Researcher: The target is 3-hydroxyanthranilate 3,4-dioxygenase from Coccidioides immitis: MLAPALNLPKWLEENSHLLQPPINNYCVYHPSAPATQGYTVMVVGGPNVRTDYHINPTPEFFYQHRGSMLLRTVDQSTSPPTFQDIPIHEGSLFLLPANTPHCPVRFADTVGVVLEVPRPENATDCMRWYCKGCGEIVWEKKFHCTDLGTQVKEVVEEFAADDEKRKCKACGSVRSVRYEDGEVVQPPRAPE

The starting design is a 90-residue minibinder: MDKEFLISLLGYFKLQLKLIIAFMEENGADGFEDFQKDYKDAMKKNKKLLDYVQAADAGDKKMLAKLEKDIKVFMKRFEEWYEKFKPYLQ

Structure prediction before any mutation:
């Protein structure tokens, strides 16, 4: 079906309540619909300060319609791995390459758009937590993605429920499910 | 598939139906009254399927799989109909 284009400002006038906790996002093009052919387009609000990193076997596309976000990433080509924060300012586009561990940090009253391409049939996603103190992997879980929203929620709940999973085996620090005070930089300011 | 996923799928389709009817109202398309009837019927079907999904036991994988199939058949039939009507939307 070739429906008319969605006007994001008009949609927001009626639906911005869908972008606040506990929901925070809305799927405007659904991957199981015949017409979308496996593509996902989400309108995403905030705040979201969860500490989980996601490794997607396909690229993800980011656009900030209102306000800025911070995309935390890990460059695994270095030893030790390098943590990098990528500010995505209002009006900016960003393409995240496949297999890049990332944690989107989103703030109140912001609106983003995320596009995901269809996954290969046998693709594997990974949820991962890193130690606050030493940067080692605290825990991770791989899964075959069939329903990302539900599967992410289940993995986060599994991590939250088990103190042993949250304890860093290298240094003993405990990784919280949400960022603690001082861990999150304030909304990034656009460069002058 | 689970219940939340199917609810999201029906939400997507409701959004598509709303976009189509709004476009037709704004552009005064020939046959709008006939499409308006079909739009109302599609919205009723979408709500009925949503009610079935919400009533289904979250653990009943066979029922949820059947509902997913029924939803996709409904969406496909409407999309085929819309493609035939589309020339009147210009």

How does it sit?

Modeller: Its first helix lies across the target's Tyr26 to Thr36 stretch and N-terminal loop, with binder Tyr12 in the middle. Its third helix meets target Met1 and Leu2. All structures and effects here come from computational prediction, not measurement.

Researcher: What does mutating the binder with D2S+F13Y do?

Modeller: Asp2 hydrogen-bonds to target Thr150 but sits near the like-charged Asp147, while Phe13 has no steady contact. The modelled interface improves greatly, making this the current lead. Ser2 hydrogen-bonds to both target residues, and Tyr13 rests on target Ala33. Relief of charge repulsion probably helps, though either mutation could contribute.

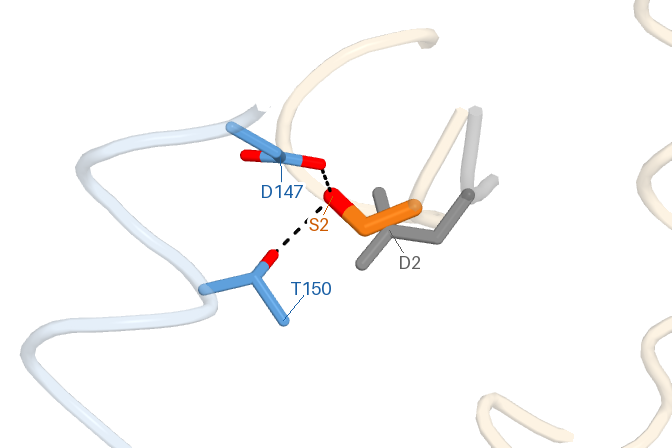
D2S beside target Asp147 and Thr150, with the old side chain gray, the new one orange and target residues blue. Here and below, any dashes link polar atoms that lie close in one sampled model; some don't hold up in repeat predictions, and the text doesn't count them.

Researcher: And F5N+S8K+A22E?

Modeller: Phe5 lies against target His30, Pro31 and Asp147, Ser8 hydrogen-bonds to that histidine, and Ala22 has no steady partner. This variant is predicted to bind better and becomes the current lead. Asn5 hydrogen-bonds to target His30, while Lys8 reaches target Asn25, Cys27 and Met42. Glu22 forms a salt bridge with target Lys10, despite nearby Glu14. The new polar pairings may explain the gain.

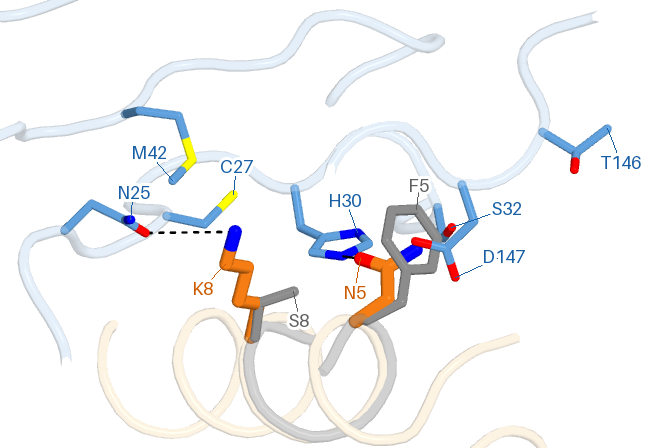
F5N+S8K among target Asn25, Cys27, His30, Met42 and Asp147.

Researcher: What about S2E+L15Y+A29V?

Modeller: Ser2 bonds to target Asp147 and Thr150, Leu15 nestles against target Leu6 and Val28, and Ala29 is off the interface. Predicted affinity is much lower. Glu2 loses serine's side-chain hydrogen bonds, and Tyr15 trades target Val28 for Trp11 and Glu14. Both the returning negative charge and the bulkier ring are plausible causes.

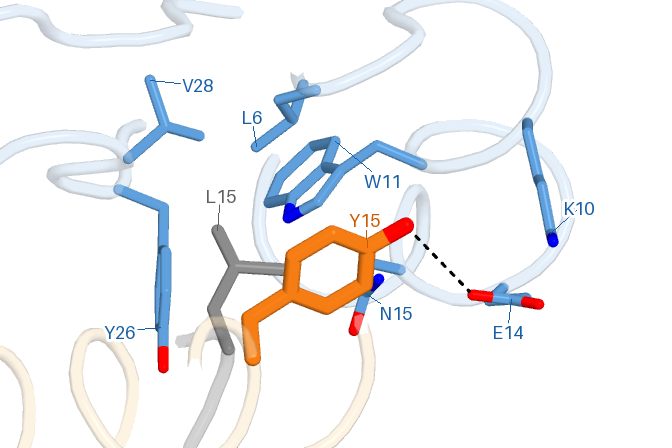
L15Y near target Leu6, Trp11, Glu14 and Val28.

Researcher: How does Y13L+L15V+Y82F fare?

Modeller: Tyr13 touches target Ala33, Leu15 target Leu6 and Val28, and Tyr82 target Met1 and Leu2. The modelled interface deteriorates sharply. Leu13 loses contact, Val15 meets target Tyr26 instead, and Phe82 lacks the hydroxyl that bonded to target Leu2's backbone. Any of these losses could matter.

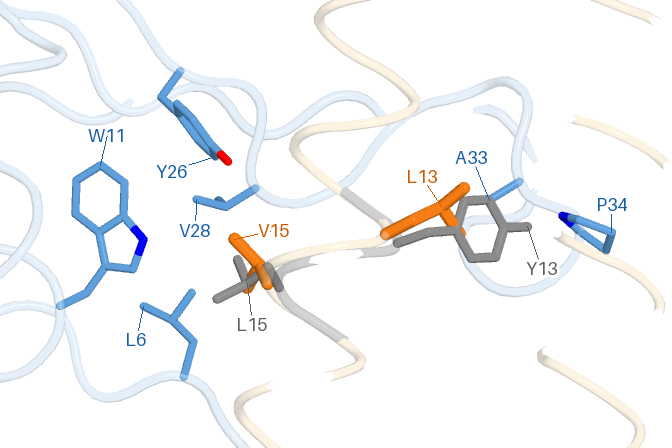
L15V+Y13L with target Leu6, Tyr26, Val28 and Ala33.

Researcher: And I21Y+F23K+A42L?

Modeller: Of these, only Phe23 touches the target, at Pro4. Predicted affinity is higher, and this becomes the current lead. Lys23 still lies against that proline, while Tyr21 and Leu42 make no steady target contact, so the contacts don't explain the gain.

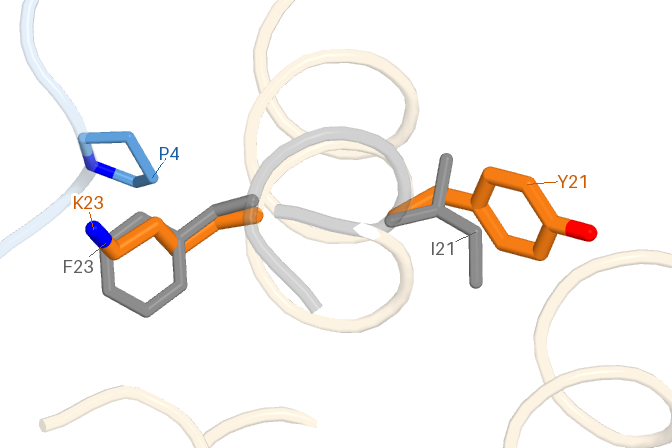
F23K+I21Y with target Pro4.

Researcher: What happens with K8Y+G11F+Y12K?

Modeller: Lys8 rests on target Cys27 and Met42, and Gly11 makes a backbone hydrogen bond to target Tyr26. Tyr12 fits among target Val28, Tyr29, His30, Ala33 and Thr36. The variant is predicted to bind far worse and cannot be placed reliably. Losing the central ring or crowding the glycine's close approach could be responsible.

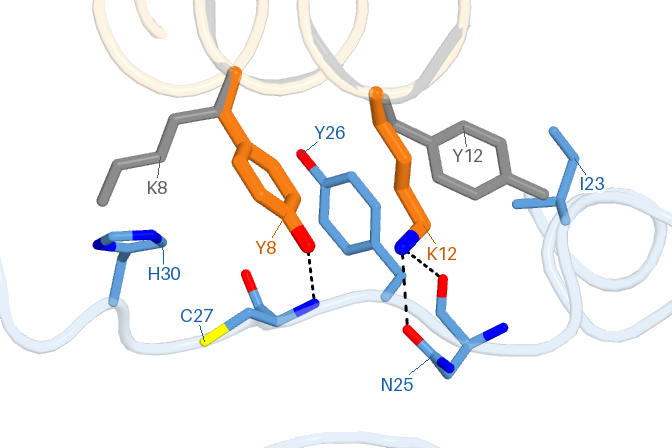
Y12K+K8Y near target Asn25, Tyr26 and Cys27, with the old binder overlaid on the new pose.

Researcher: And K23Q+D30E+V73E?

Modeller: Lys23 touches target Pro4, and the other two lack steady contacts. Predicted affinity is essentially unchanged, so the current lead stays. Gln23 keeps the proline contact, suggesting that it needs no positive charge.

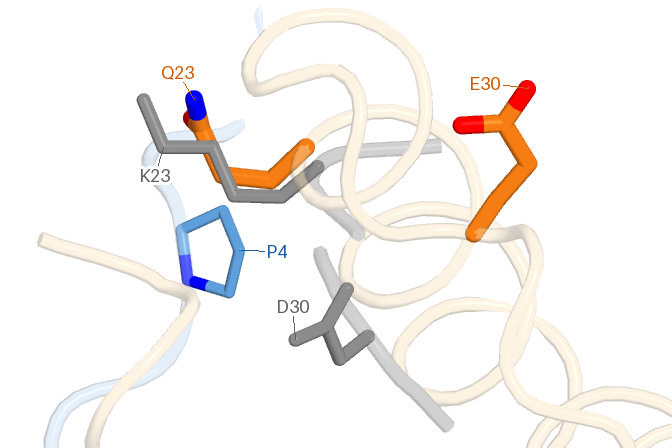
K23Q+D30E with target Pro4.

Researcher: What of Y12I+Y13M+L19I?

Modeller: Tyr12 occupies its central site, Tyr13 meets target Ala33, and Leu19 covers target Pro4 and Leu6. These mutations are expected to reduce affinity greatly, and no dependable binding arrangement emerges. All the replacements are hydrophobic, so that property alone seems insufficient.

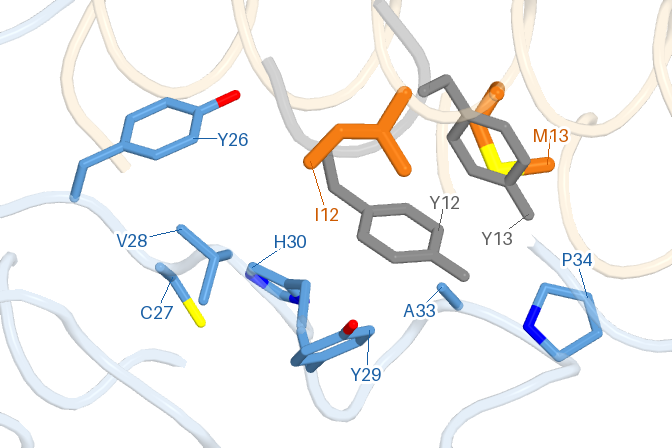
Y12I+Y13M near target Val28, Tyr29, His30 and Ala33.

Researcher: How about L9H+Y12S+E79I?

Modeller: Leu9 lies on target His30 and Ser32, next to binder Tyr12's site, while Glu79 has no steady partner. Predicted affinity is far lower, with the binder's position uncertain. Serine is probably too small to replace the ring, though His9 may also contribute.

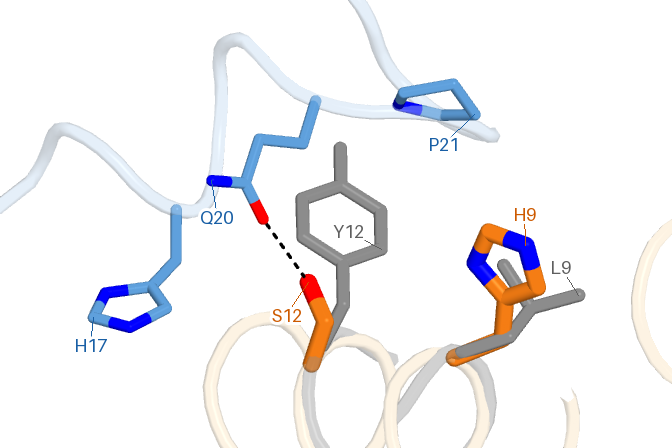
Y12S+L9H near target His17, Gln20 and Pro21, with the old binder overlaid on the new pose.

Researcher: And K8L+Y12L?

Modeller: Lys8 and Tyr12 cover neighbouring patches, around target Cys27 and Val28 respectively. The modelled interface deteriorates severely, leaving no trustworthy contacts to read. Leucine may be a poor substitute for tyrosine's broad, flat face.

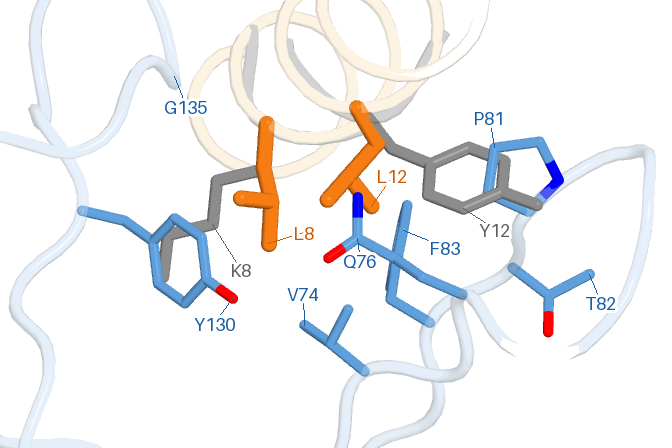
Y12L+K8L near target Val74, Phe83 and Tyr130, with the old binder overlaid on the new pose.

Researcher: What does M1N+Y12R+Y82F do?

Modeller: Binder Met1 grazes target Ser32 and Asp147, Tyr12 fills the central site, and Tyr82 bonds to target Leu2's backbone. It is predicted to bind much worse, again without a reliable placement. Every variant replacing Tyr12 shares this result, which suggests an anchor, although none changes it alone.

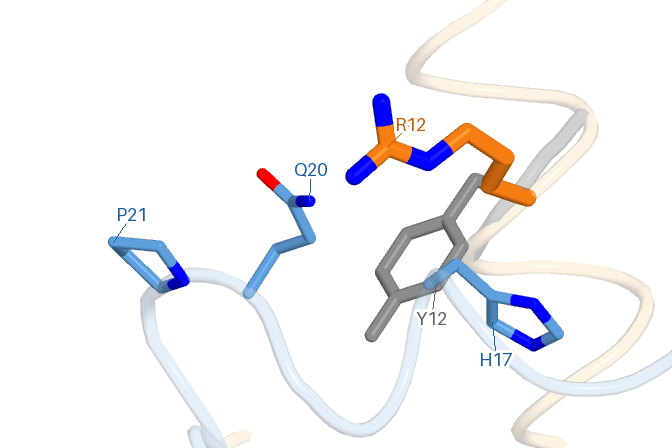
Y12R near target His17, Gln20 and Pro21, with the old binder overlaid on the new pose.

Researcher: And E4S+N5Y+Y13L?

Modeller: Glu4 forms a salt bridge with target Lys153, Asn5 bonds to target His30, and Tyr13 touches target Ala33. Predicted affinity is much lower. The bridge disappears, Tyr5 keeps the backbone hydrogen bond but not the side-chain one, and Leu13 loses contact. These losses may add up.

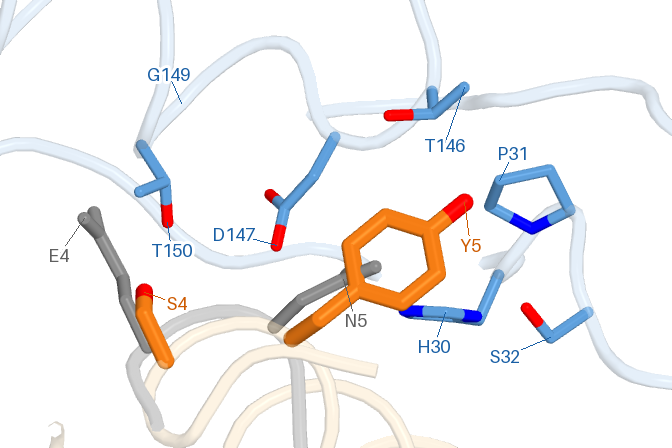
N5Y+E4S beside target His30, Asp147 and Thr150.

Researcher: What about N5Y+L6T+Y39F?

Modeller: Asn5 contacts target His30 and Asp147, whereas binder Leu6 and Tyr39 have no steady partners. The modelled interface deteriorates. Tyr5 swaps a hydrogen bond with target His30 for one with Ser32, and binder Glu22 loses its salt bridge. The ring may shift the helix, though the other mutations could act through the fold.

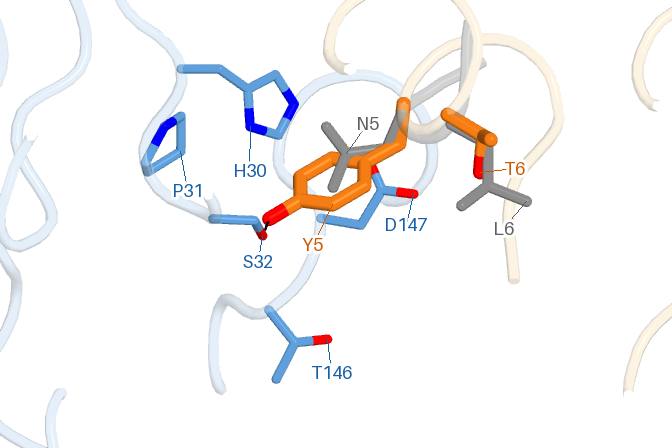
N5Y+L6T with target His30, Ser32 and Asp147.

Researcher: How does L15W+M75I+E79F fare?

Modeller: Leu15 sits against target Leu6 and Val28, Met75 brushes target Ser32 and Pro34, and Glu79 lacks steady contact. This set is expected to reduce affinity. Trp15 leaves target Val28 for Lys10, Trp11 and Glu14, while Ile75 and Phe79 only skim the surface. As with tyrosine, a larger side chain at position 15 seems to fit less well.

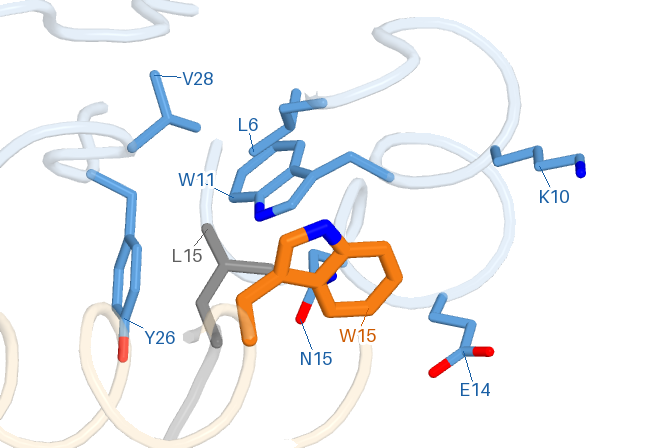
L15W among target Leu6, Lys10, Trp11, Glu14 and Val28.

Researcher: And S2D+N5Y+K8Q?

Modeller: Ser2 bonds to target Asp147 and Thr150, Asn5 bonds to target His30, and Lys8 spans target Cys27 and Met42. The variant is predicted to bind worse. Asp2 puts negative charge back beside target Asp147, Tyr5 again bonds to target Ser32, and Gln8 loses target Met42. Repulsion is probably part of the cost.

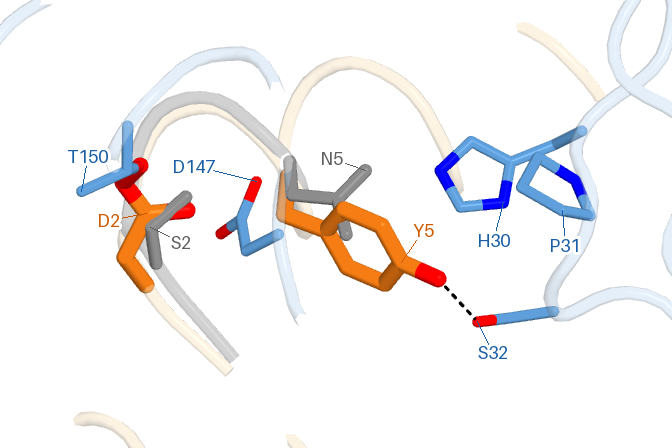
N5Y+S2D near target His30, Ser32, Asp147 and Thr150.

Researcher: What happens with E4N+V73K+M75E?

Modeller: Glu4 pairs with target Lys153, Val73 is off the interface, and Met75 grazes target Ser32 and Pro34. The modelled interface holds about level, and the current lead stays. Asn4 gives up the salt bridge, and binder Ser2 loses some hydrogen bonding, so neither interaction appears decisive.

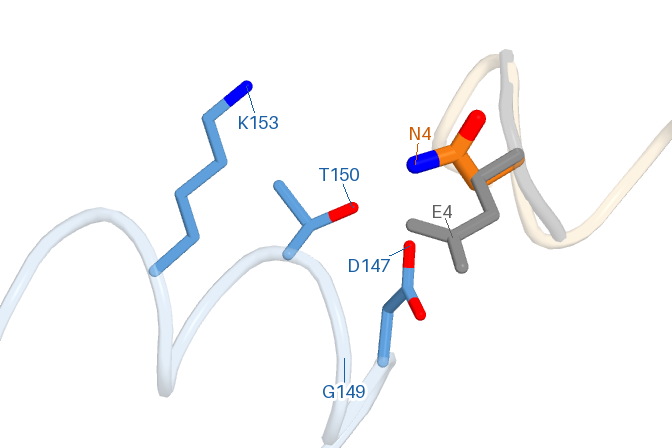
E4N beside target Asp147, Thr150 and Lys153.

Researcher: And N5Y+K8E+D30E?

Modeller: Asn5 bonds to target His30, Lys8 rests on target Cys27 and Met42, and Asp30 has no steady partner. Predicted affinity is lower. Tyr5 hydrogen-bonds to target Ser32 instead of His30, and Glu8 hardly reaches its patch. Every variant containing N5Y falls behind, which casts suspicion on it without isolating it.

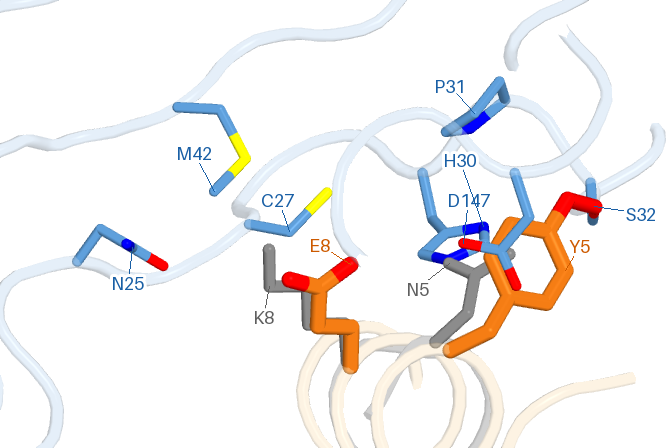
N5Y+K8E among target Cys27, His30, Ser32 and Met42.

Researcher: Which design ranks highest overall?

Modeller: The one combining D2S+F13Y, F5N+S8K+A22E and I21Y+F23K+A42L. It has a confidently modelled interface and is predicted to bind far better than the start.

Its sequence is: MSKENLIKLLGYYKLQLKLIYEKMEENGADGFEDFQKDYKDLMKKNKKLLDYVQAADAGDKKMLAKLEKDIKVFMKRFEEWYEKFKPYLQ

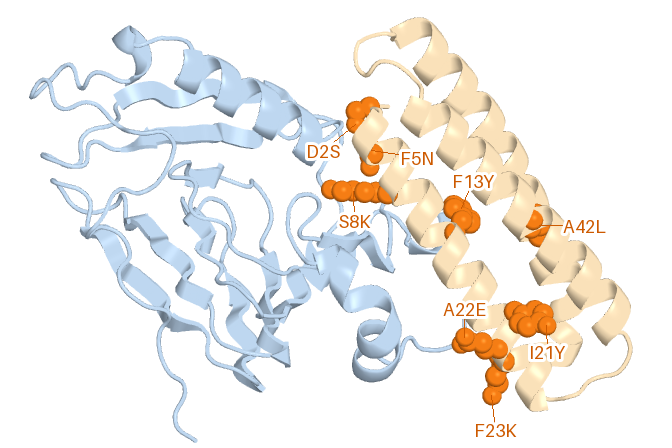
The final complex, with the target pale blue, the binder pale orange and side chains differing from the start as orange spheres.

Researcher: So what does this target want from a binder?

Modeller: The predictions favor a first helix built around Tyr12, set against target Val28 to His30, with Tyr13 beside it and a medium-sized Leu15 on target Leu6 and Val28. Toward the binder's N-terminus, they favor small, neutral hydrogen bonders, Ser2 by target Asp147 and Asn5 by target His30, followed by a long Lys8 reaching target Met42. Across the interface, Glu22 pairs with target Lys10 and Tyr82 bonds to target Leu2's backbone. Binder positions 4, 23 and 73 appear more tolerant.

They disfavor replacing Tyr12, acids at position 2, tyrosine at 5, leucine at 13, and valine or large rings at 15. Because the mutations come in groups, each of these preferences remains an inference.